Nanobody substitutions against a DUF4936 protein

The binder covers a patch of the target where a helix lies beside β-strands. Small and aliphatic side chains line much of this surface, with aromatic and charged groups among them. The target is a DUF4936 domain-containing protein from Betaproteobacteria, and the binder is a nanobody. Nothing here rests on a binding measurement: every structure and every outcome is a prediction.

Target sequence: MQTLFVYYKLPVTEHDKWRPQVEAFQNELRQKWSGLSTSLMQRPEATPEGIETWMEIYSHEKGVTQEIMDSIAALAIAHGLPPKRMAEFFIPLR

Starting nanobody: QVQLVESGGGLVQAEGSLRLSCLVSGDVVLIISMGWYRQAPGKQREFVARIMGFGRIEYADSVRGRFTISKDNSKKTLYLQMGSLQPEDTAVYYCRLRSSRDYWGQGTQVTVSS

Folding the sequences together gives this model.
Amino acid sequence: MQTLFVYYKLPVTEHDKWRPQVEAFQNELRQKWSGLSTSLMQRPEATPEGIETWMEIYSHEKGVTQEIMDSIAALAIAHGLPPKRMAEFFIPLR
Amino acid sequence: QVQLVESGGGLVQAEGSLRLSCLVSGDVVLIISMGWYRQAPGKQREFVARIMGFGRIEYADSVRGRFTISKDNSKKTLYLQMGSLQPEDTAVYYCRLRSSRDYWGQGTQVTVSS
């Protein structure tokens, strides 16, 4: 059962701009996909150059399926989220 | 529509160098990995190199130290710098993008003469 981690960097000066957009995007995903859990986290400190790192986390009891992945990609485009979002799957420790 | 187009293949003498390019077109908003695979005649497609999340880069043992993978986000291009080429490196080289879907290019022929 795969959990999806999505991360990217953005300037601290854009934090307040992007936060509500990402929260709305995640809320829409949760409404579309019953049982989908989402989180939005950041590294504790920005770099000295004023760059934050954000982490979105997606999990579902049956795993993040291909259909959920397709929705995440399509809705990210529709919400105008920044491109070049890196992603990685993790599974529960065996 | 996401498309991958490889270029830079060709004929080169042993010990020579080539740089392959893979141009990514279309809207890609989620990237799991980008990489290169190759297939020699009569053999299975094999992994060559990839860039993954958290800045990790992996190489097949057969190319480690000779090939370098890199990307240029502004040009939407993945590169494979191939050095110290040998006849055994002769193959069709394919670019792969793992996103919400798995995308492959059509391939570019690399031929290394002895």
């Amino acid at each position: 059962m795969q959990t999806l981690f999505v991360y990217y960097k953005l300037p601290v000066t854009e934090h307040d701009k992007w936060r509500p957009q990402v929260e709305a995007f995640q809320n829409e995903l949760r409404q579309k996909w019953s049982g989908l859990s989402t989180s939005l986290m950041q590294r504790p400190e920005a770099t000295p150059e004023g760059i934050e790192t954000w982490m979105e986390i997606y999990s579902h009891e049956k795993g993040v399926t291909q259909e959920i992945m397709d929705s995440i990609a399509a809705l990210a485009i529709a919400h105008g989220l920044p491109p070049k979002r890196m992603a990685e799957f993790f599974i529960p420790l065996r | 529509q996401v498309q991958l187009v490889e270029s830079g293949g060709g004929l080169v003498q042993a010990e020579g160098s080539l740089r392959l390019s893979c141009l990514v077109s279309g809207d890609v908003v989620l990237i799991i990995s980008m990489g290169w695979y190759r297939q020699a005649p009569g053999k299975q497609r094999e992994f060559v190199a990839r860039i993954m999340g958290f800045g990790r880069i992996e190489y097949a043992d057969s190319v480690r130290g000779r090939f370098t993978i890199s990307k240029d986000n502004s040009k939407k291009t993945l590169y494979l710098q191939m050095g110290s080429l040998q006849p055994e490196d002769t193959a069709v080289y394919y670019c792969r993008l793992r996103s919400s879907r798995d995308y492959w290019g059509q391939g570019t022929q690399v031929t290394v003469s002895s």

Residues are numbered sequentially along each chain, not by an antibody scheme. At the start, the binder's CDR1 loop does much of the work. Its V29 rests on target helix residues A73, A76 and I77, its L30 and I32 make hydrophobic contacts, and its I31 forms backbone hydrogen bonds with target R85 and A87. In CDR2, binder F54 lies against target Y7, and binder R56 forms a salt bridge with target E88. In CDR3, binder S100 hydrogen-bonds through its backbone to target Q66, while binder R101 pairs with target D70. Every substitution is made in the binder, and each design is built on and compared with the reference, meaning the best design so far.

The first design, F54W, ranks worse than the start. The tryptophan keeps the backbone hydrogen bond to target Y7 and still touches Y7 and E88, but it loses target M55, and binder V29 slips off target A76. The larger ring may fit less comfortably here.

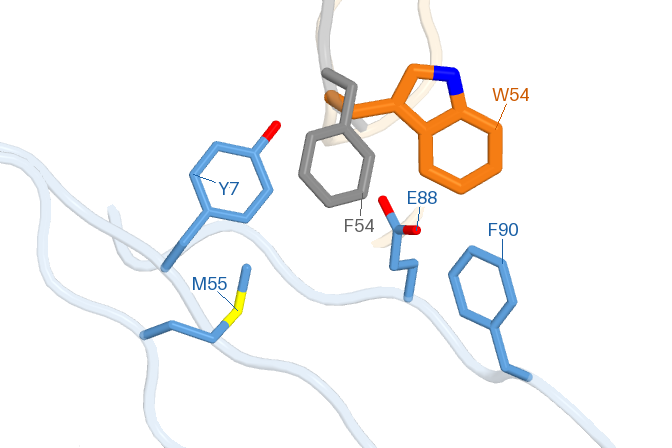
F54W with target Y7, M55, E88 and F90; in close-ups the old side chain is gray, the new one orange and the target's residues blue. Here and below, any dashes link polar atoms that lie close in one sampled model; the text counts only contacts that most of the models share.

With I31F in CDR1, the modelled interface improves, and this design becomes the reference. Phenylalanine preserves the backbone bonds to target R85 and A87 and the contact with M86. Meanwhile binder F54 gives up target M55 and its hydrogen bond to Y7, settling against target K9, T53 and M86. The benefit may come partly from this reseating of the neighboring loop.

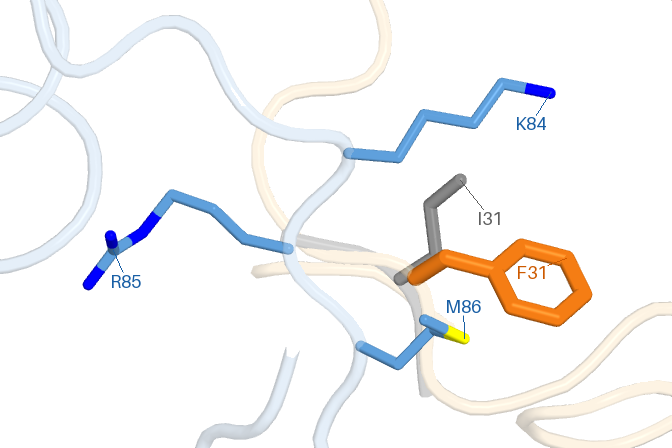
I31F beside target K84, R85 and M86.

The combination of L30I, F31W and S99G is predicted to bind far worse. Binder residue 30 moves from target V6 to I72 and A73, while W31 keeps the backbone bonds and residue 99 still only grazes target M69. Binder F54 returns to its earlier contacts, losing target K9, T53 and M86. That reversal may matter, but no single substitution can be blamed.

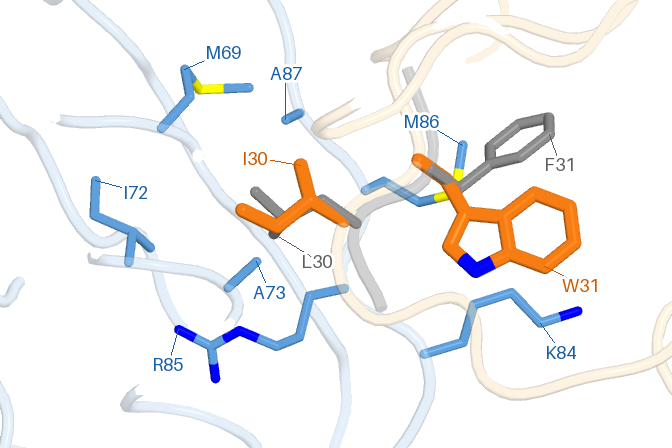
L30I and F31W with target M69, I72, A73 and K84 through A87.

R101Y, in CDR3, ranks far worse. Arginine supplies the positive charge for the salt bridge with target D70, which tyrosine cannot replace. The model no longer places the binder reliably, suggesting that this pair helps anchor it.

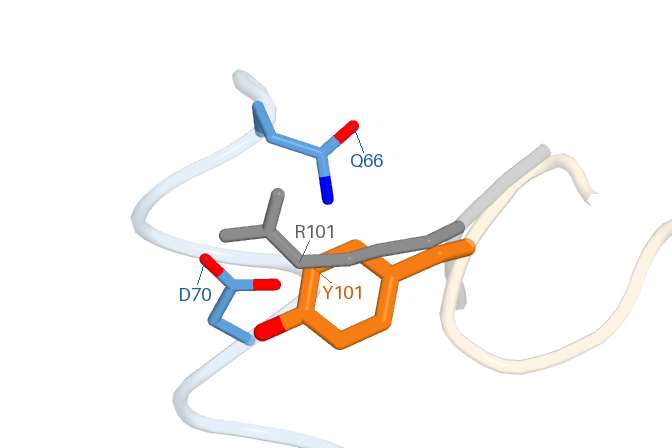
R101Y laid onto the earlier design's pose, near target Q66 and D70.

Under L30F the modelled interface deteriorates sharply. The reference's leucine sits against target V6, whereas the phenylalanine design has no dependable binding position from which to read contacts. The ring may be hard to accommodate with the rest of the binder as it stands.

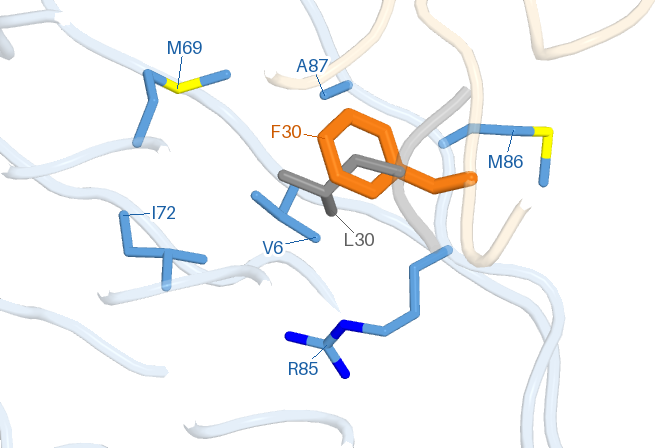
L30F laid onto the earlier design's pose, among target V6, M69, I72, R85, M86 and A87.

The S100N design is predicted to bind much worse. Asparagine retains the backbone bond to target Q66, adds a hydrogen bond to D70 and touches M69 and A73. However, the binder shifts, and its F54 loses target K9. New local contacts may be poor compensation for moving the whole interface.

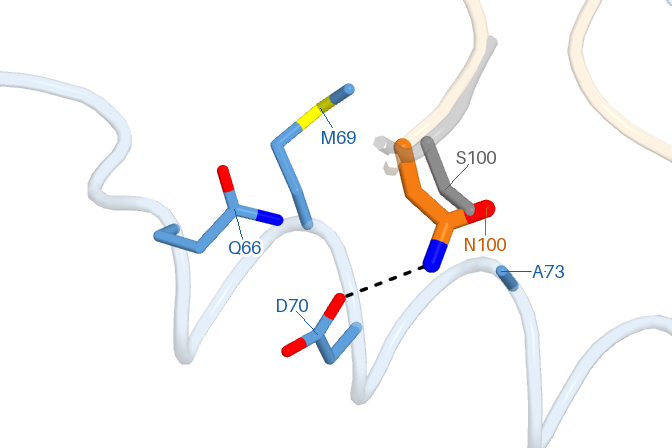
S100N with target Q66, M69, D70 and A73.

Together, L30P, G53F and R101S rank about level with the reference, which stays in place. The binder adopts a different pose. Its residue 30 leaves target V6 for T65, Q66 and F89, and its F53 reaches target L4, M69, I72, A73 and A87, where glycine only brushed Y7 and M86. The salt bridge to target D70 disappears. This is another way of docking, so it says little about these substitutions in the usual pose.

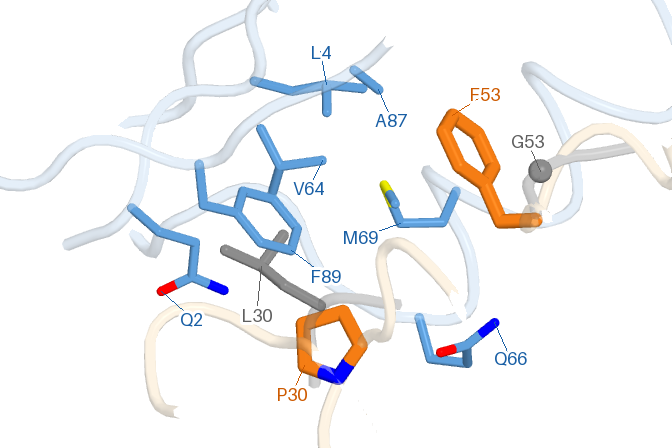
L30P and G53F with the old binder laid onto the new pose, near target Q2, L4, V64, Q66, M69, A87 and F89.

I32A makes the modelled interface deteriorate greatly. Isoleucine covers target A87 and F89, and with alanine the binder's placement becomes uncertain. A lone methyl group is probably too short to fill this hydrophobic space.

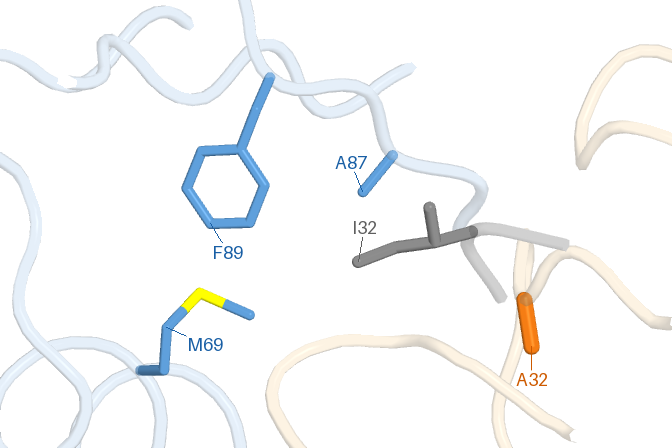
I32A laid onto the earlier design's pose, near target M69, A87 and F89.

A design carrying F54W, R56H and S100L ranks far below the reference. It alters the ring lying on target Y7, the partner of target E88 and the residue bonded to target Q66 all at once. No trustworthy pose emerges, so the contacts cannot apportion the loss.

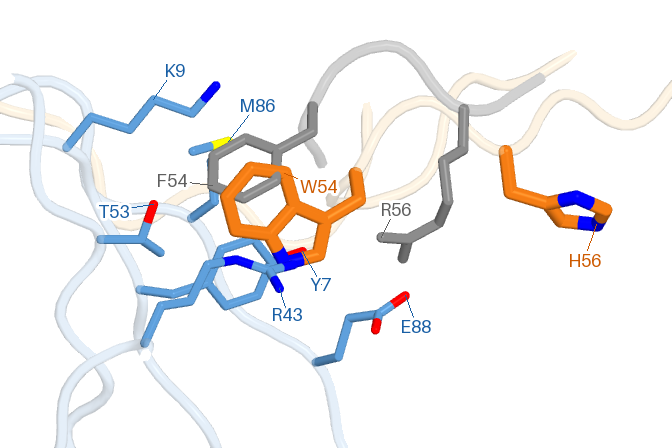
F54W and R56H with target Y7, K9, R43, T53, M86 and E88.

F54W alone, now in the presence of binder F31, is predicted to bind about as well as the reference and is not kept. Tryptophan retains target Y7, K9, T53 and M86 and adds Y8. The same substitution ranked worse in the starting binder, so its effect appears to depend on how CDR2 is seated.

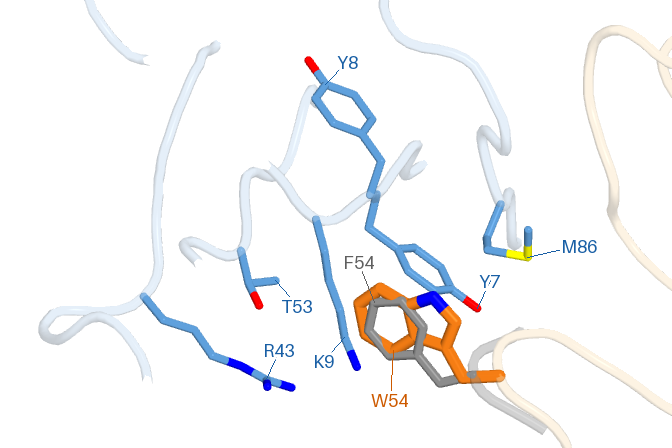
F54W with target Y7, Y8, K9, R43, T53 and M86.

With L30F, F31L and F54K, the design ranks far worse. It enlarges the residue at target V6, removes the ring beside target M86 and puts a positive charge near target K9. Any of these could hurt, and the predicted pose is too uncertain to distinguish them.

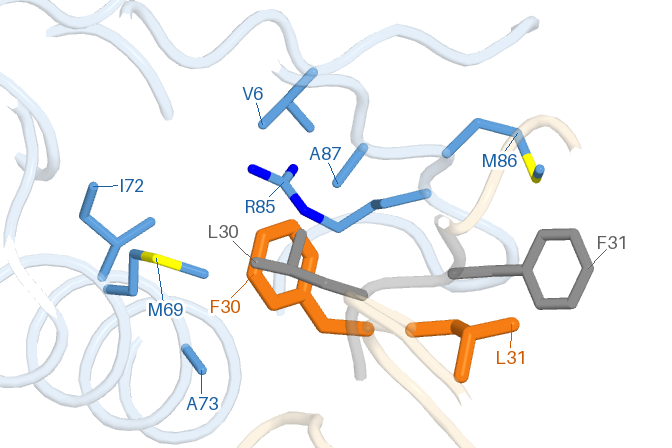
L30F and F31L with target V6, M69, I72, A73, R85, M86 and A87.

R56S is predicted to bind far worse. The salt bridge with target E88 goes, and serine finds no lasting partner. Binder F54 also trades target K9 and T53 for F5 and M55, while binder I32 trades target A87 for M69. The cost could lie in this rearrangement as much as in the missing charge.

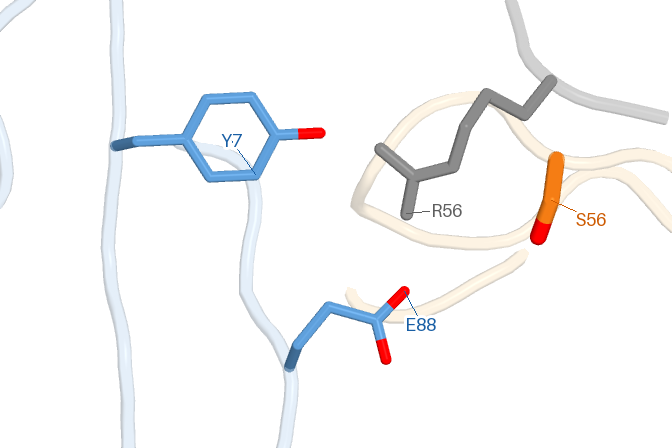
R56S near target Y7 and E88.

When L30F, F54W and G55D are combined, the modelled interface improves, and all three pass into the new reference. Binder F30 leaves V6 for target L4, M69, R85 and A87. Binder W54 lies on target Y7 and T53, and D55, like the glycine before it, has no consistent contact. Elsewhere in CDR1, D27 meets target I77, and V29 gains target A76 and a backbone hydrogen bond to R85. CDR1 thus appears more fully engaged. Since L30F alone ranked far worse and F54W alone was neutral on this background, the gain seems to depend on context, and G55D is never tested separately.

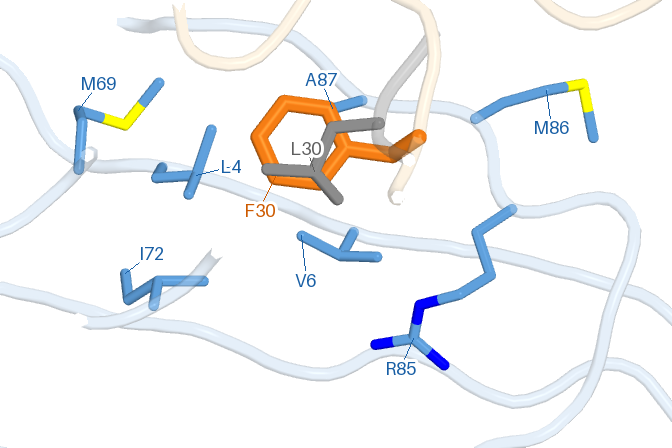
L30F among target L4, V6, M69, I72, R85, M86 and A87.

R56Y ranks better and is carried forward. Tyrosine gives up the salt bridge to target E88 without making a stable contact of its own. Binder W54 gains target Y8, while binder R101 loses a contact with target Q66. These changes do not clearly explain the gain. Given the serine result, side-chain bulk may matter more than charge here, although the two were tested in different references.

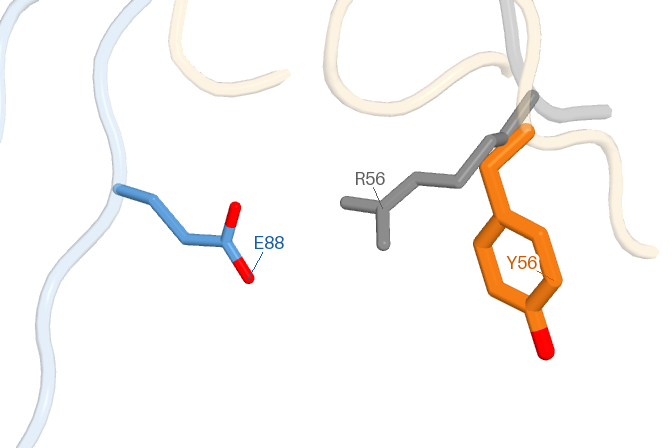
R56Y beside target E88.

After F31L, the modelled interface deteriorates markedly. Leucine keeps the backbone bonds to target R85 and A87 and still touches M86, yet the pose shifts. Binder V29 loses its hydrogen bond to target R85, and binder F30 loses target L4. As with the earlier gain over isoleucine, the phenyl ring seems to help position its neighbors.

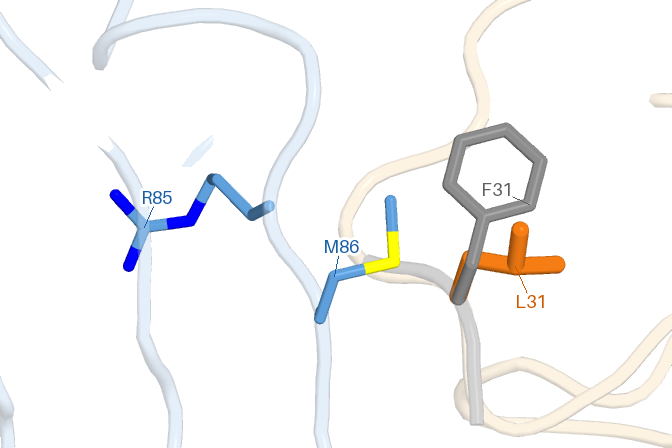
F31L beside target R85 and M86.

S100T leaves the ranking essentially unchanged, and serine is retained. Threonine keeps the backbone bond to target Q66 and adds contact with M69 and A73. Binder F30 gains target V6, but binder D27 loses target I77. The extra methyl group seems tolerated without offering a net benefit.

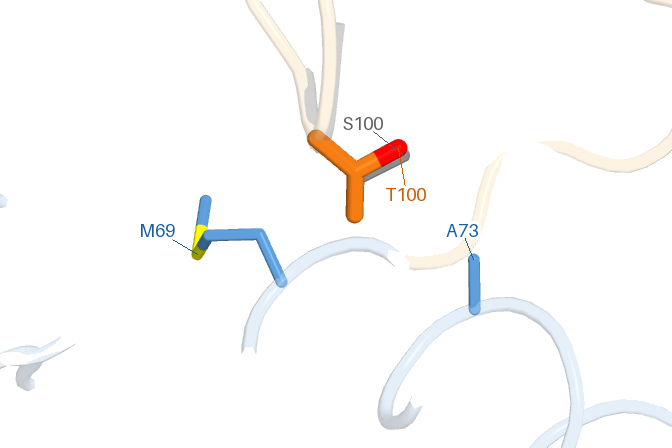
S100T near target M69 and A73.

The G53V design is predicted to bind much worse. Where glycine only skims target Y7 and M86, valine presses against Y7 and E88. Binder W54 gains a hydrogen bond to target E88 but loses Y8 and K9, and binder F31 loses target M86. In this pose, the added side chain probably wedges the neighboring rings out of place.

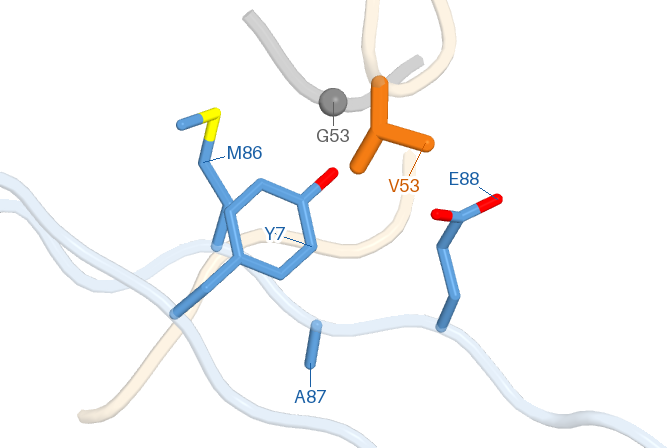
G53V with target Y7, M86, A87 and E88.

Combining D27P, F30Y and S100V gives a design that ranks far worse. Proline loses target I77, and binder residue 30 exchanges target L4 and M69 for V6, I72, A73 and A76. Valine keeps the bond to target Q66 and touches D70 and A73. Binder V29 loses target A73, A76 and its bond to R85. CDR1 appears disturbed, though the responsible substitution is not isolated.

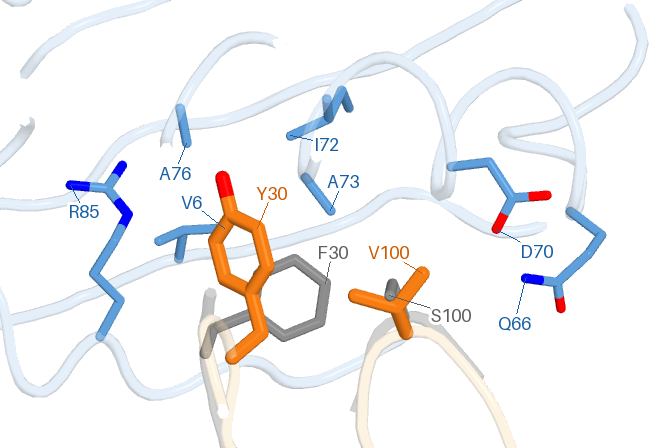
F30Y and S100V with target V6, Q66, D70, I72, A73, A76 and R85.

With W54V, the modelled interface deteriorates severely. Tryptophan spreads over target Y7, Y8, K9 and M86, whereas valine makes only glancing contact with Y7 and M86. This strand surface seems to need the reach of a broad ring.

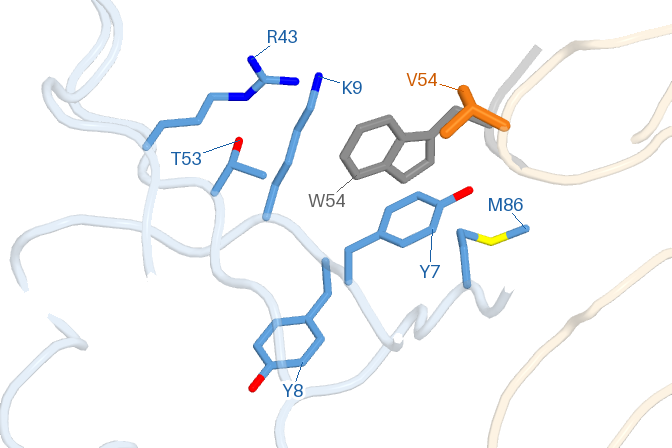
W54V with target Y7, Y8, K9, R43, T53 and M86.

The best design overall carries L30F, I31F, F54W, G55D and R56Y. It is predicted to bind far better than the start, and its interface is modelled with confidence.

Final nanobody: QVQLVESGGGLVQAEGSLRLSCLVSGDVVFFISMGWYRQAPGKQREFVARIMGWDYIEYADSVRGRFTISKDNSKKTLYLQMGSLQPEDTAVYYCRLRSSRDYWGQGTQVTVSS

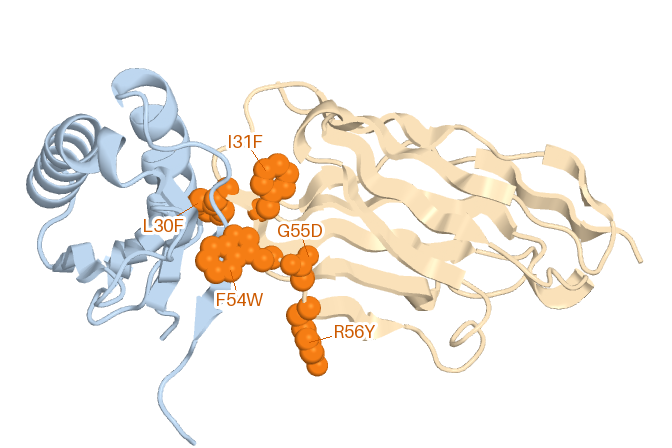
The whole final complex, with the target pale blue, the binder pale orange and side chains that differ from the start as orange spheres.

For this target, the predictions favor a hydrophobic CDR1 that spans helix and strand. Binder V29 covers target A73, A76 and I77, and binder I32 supplies enough bulk to cover target A87 and F89. Position 31 bonds through its backbone to target R85 and A87 and does best as phenylalanine, beside M86. Phenylalanine at binder position 30 reaches target L4 and M69, but is favored only in company with W54 and D55.

In CDR2, the predictions favor an aromatic ring at 54 over target Y7, glycine at 53 in this pose, and a large residue at 56, where the salt bridge to target E88 is dispensable in the final background. In CDR3, they favor a small serine or threonine at 100 by target Q66 and arginine at 101 opposite target D70. They argue against shrinking binder positions 31, 32 and 54, and against adding contacts at 53 or 100 that displace the rest of the interface.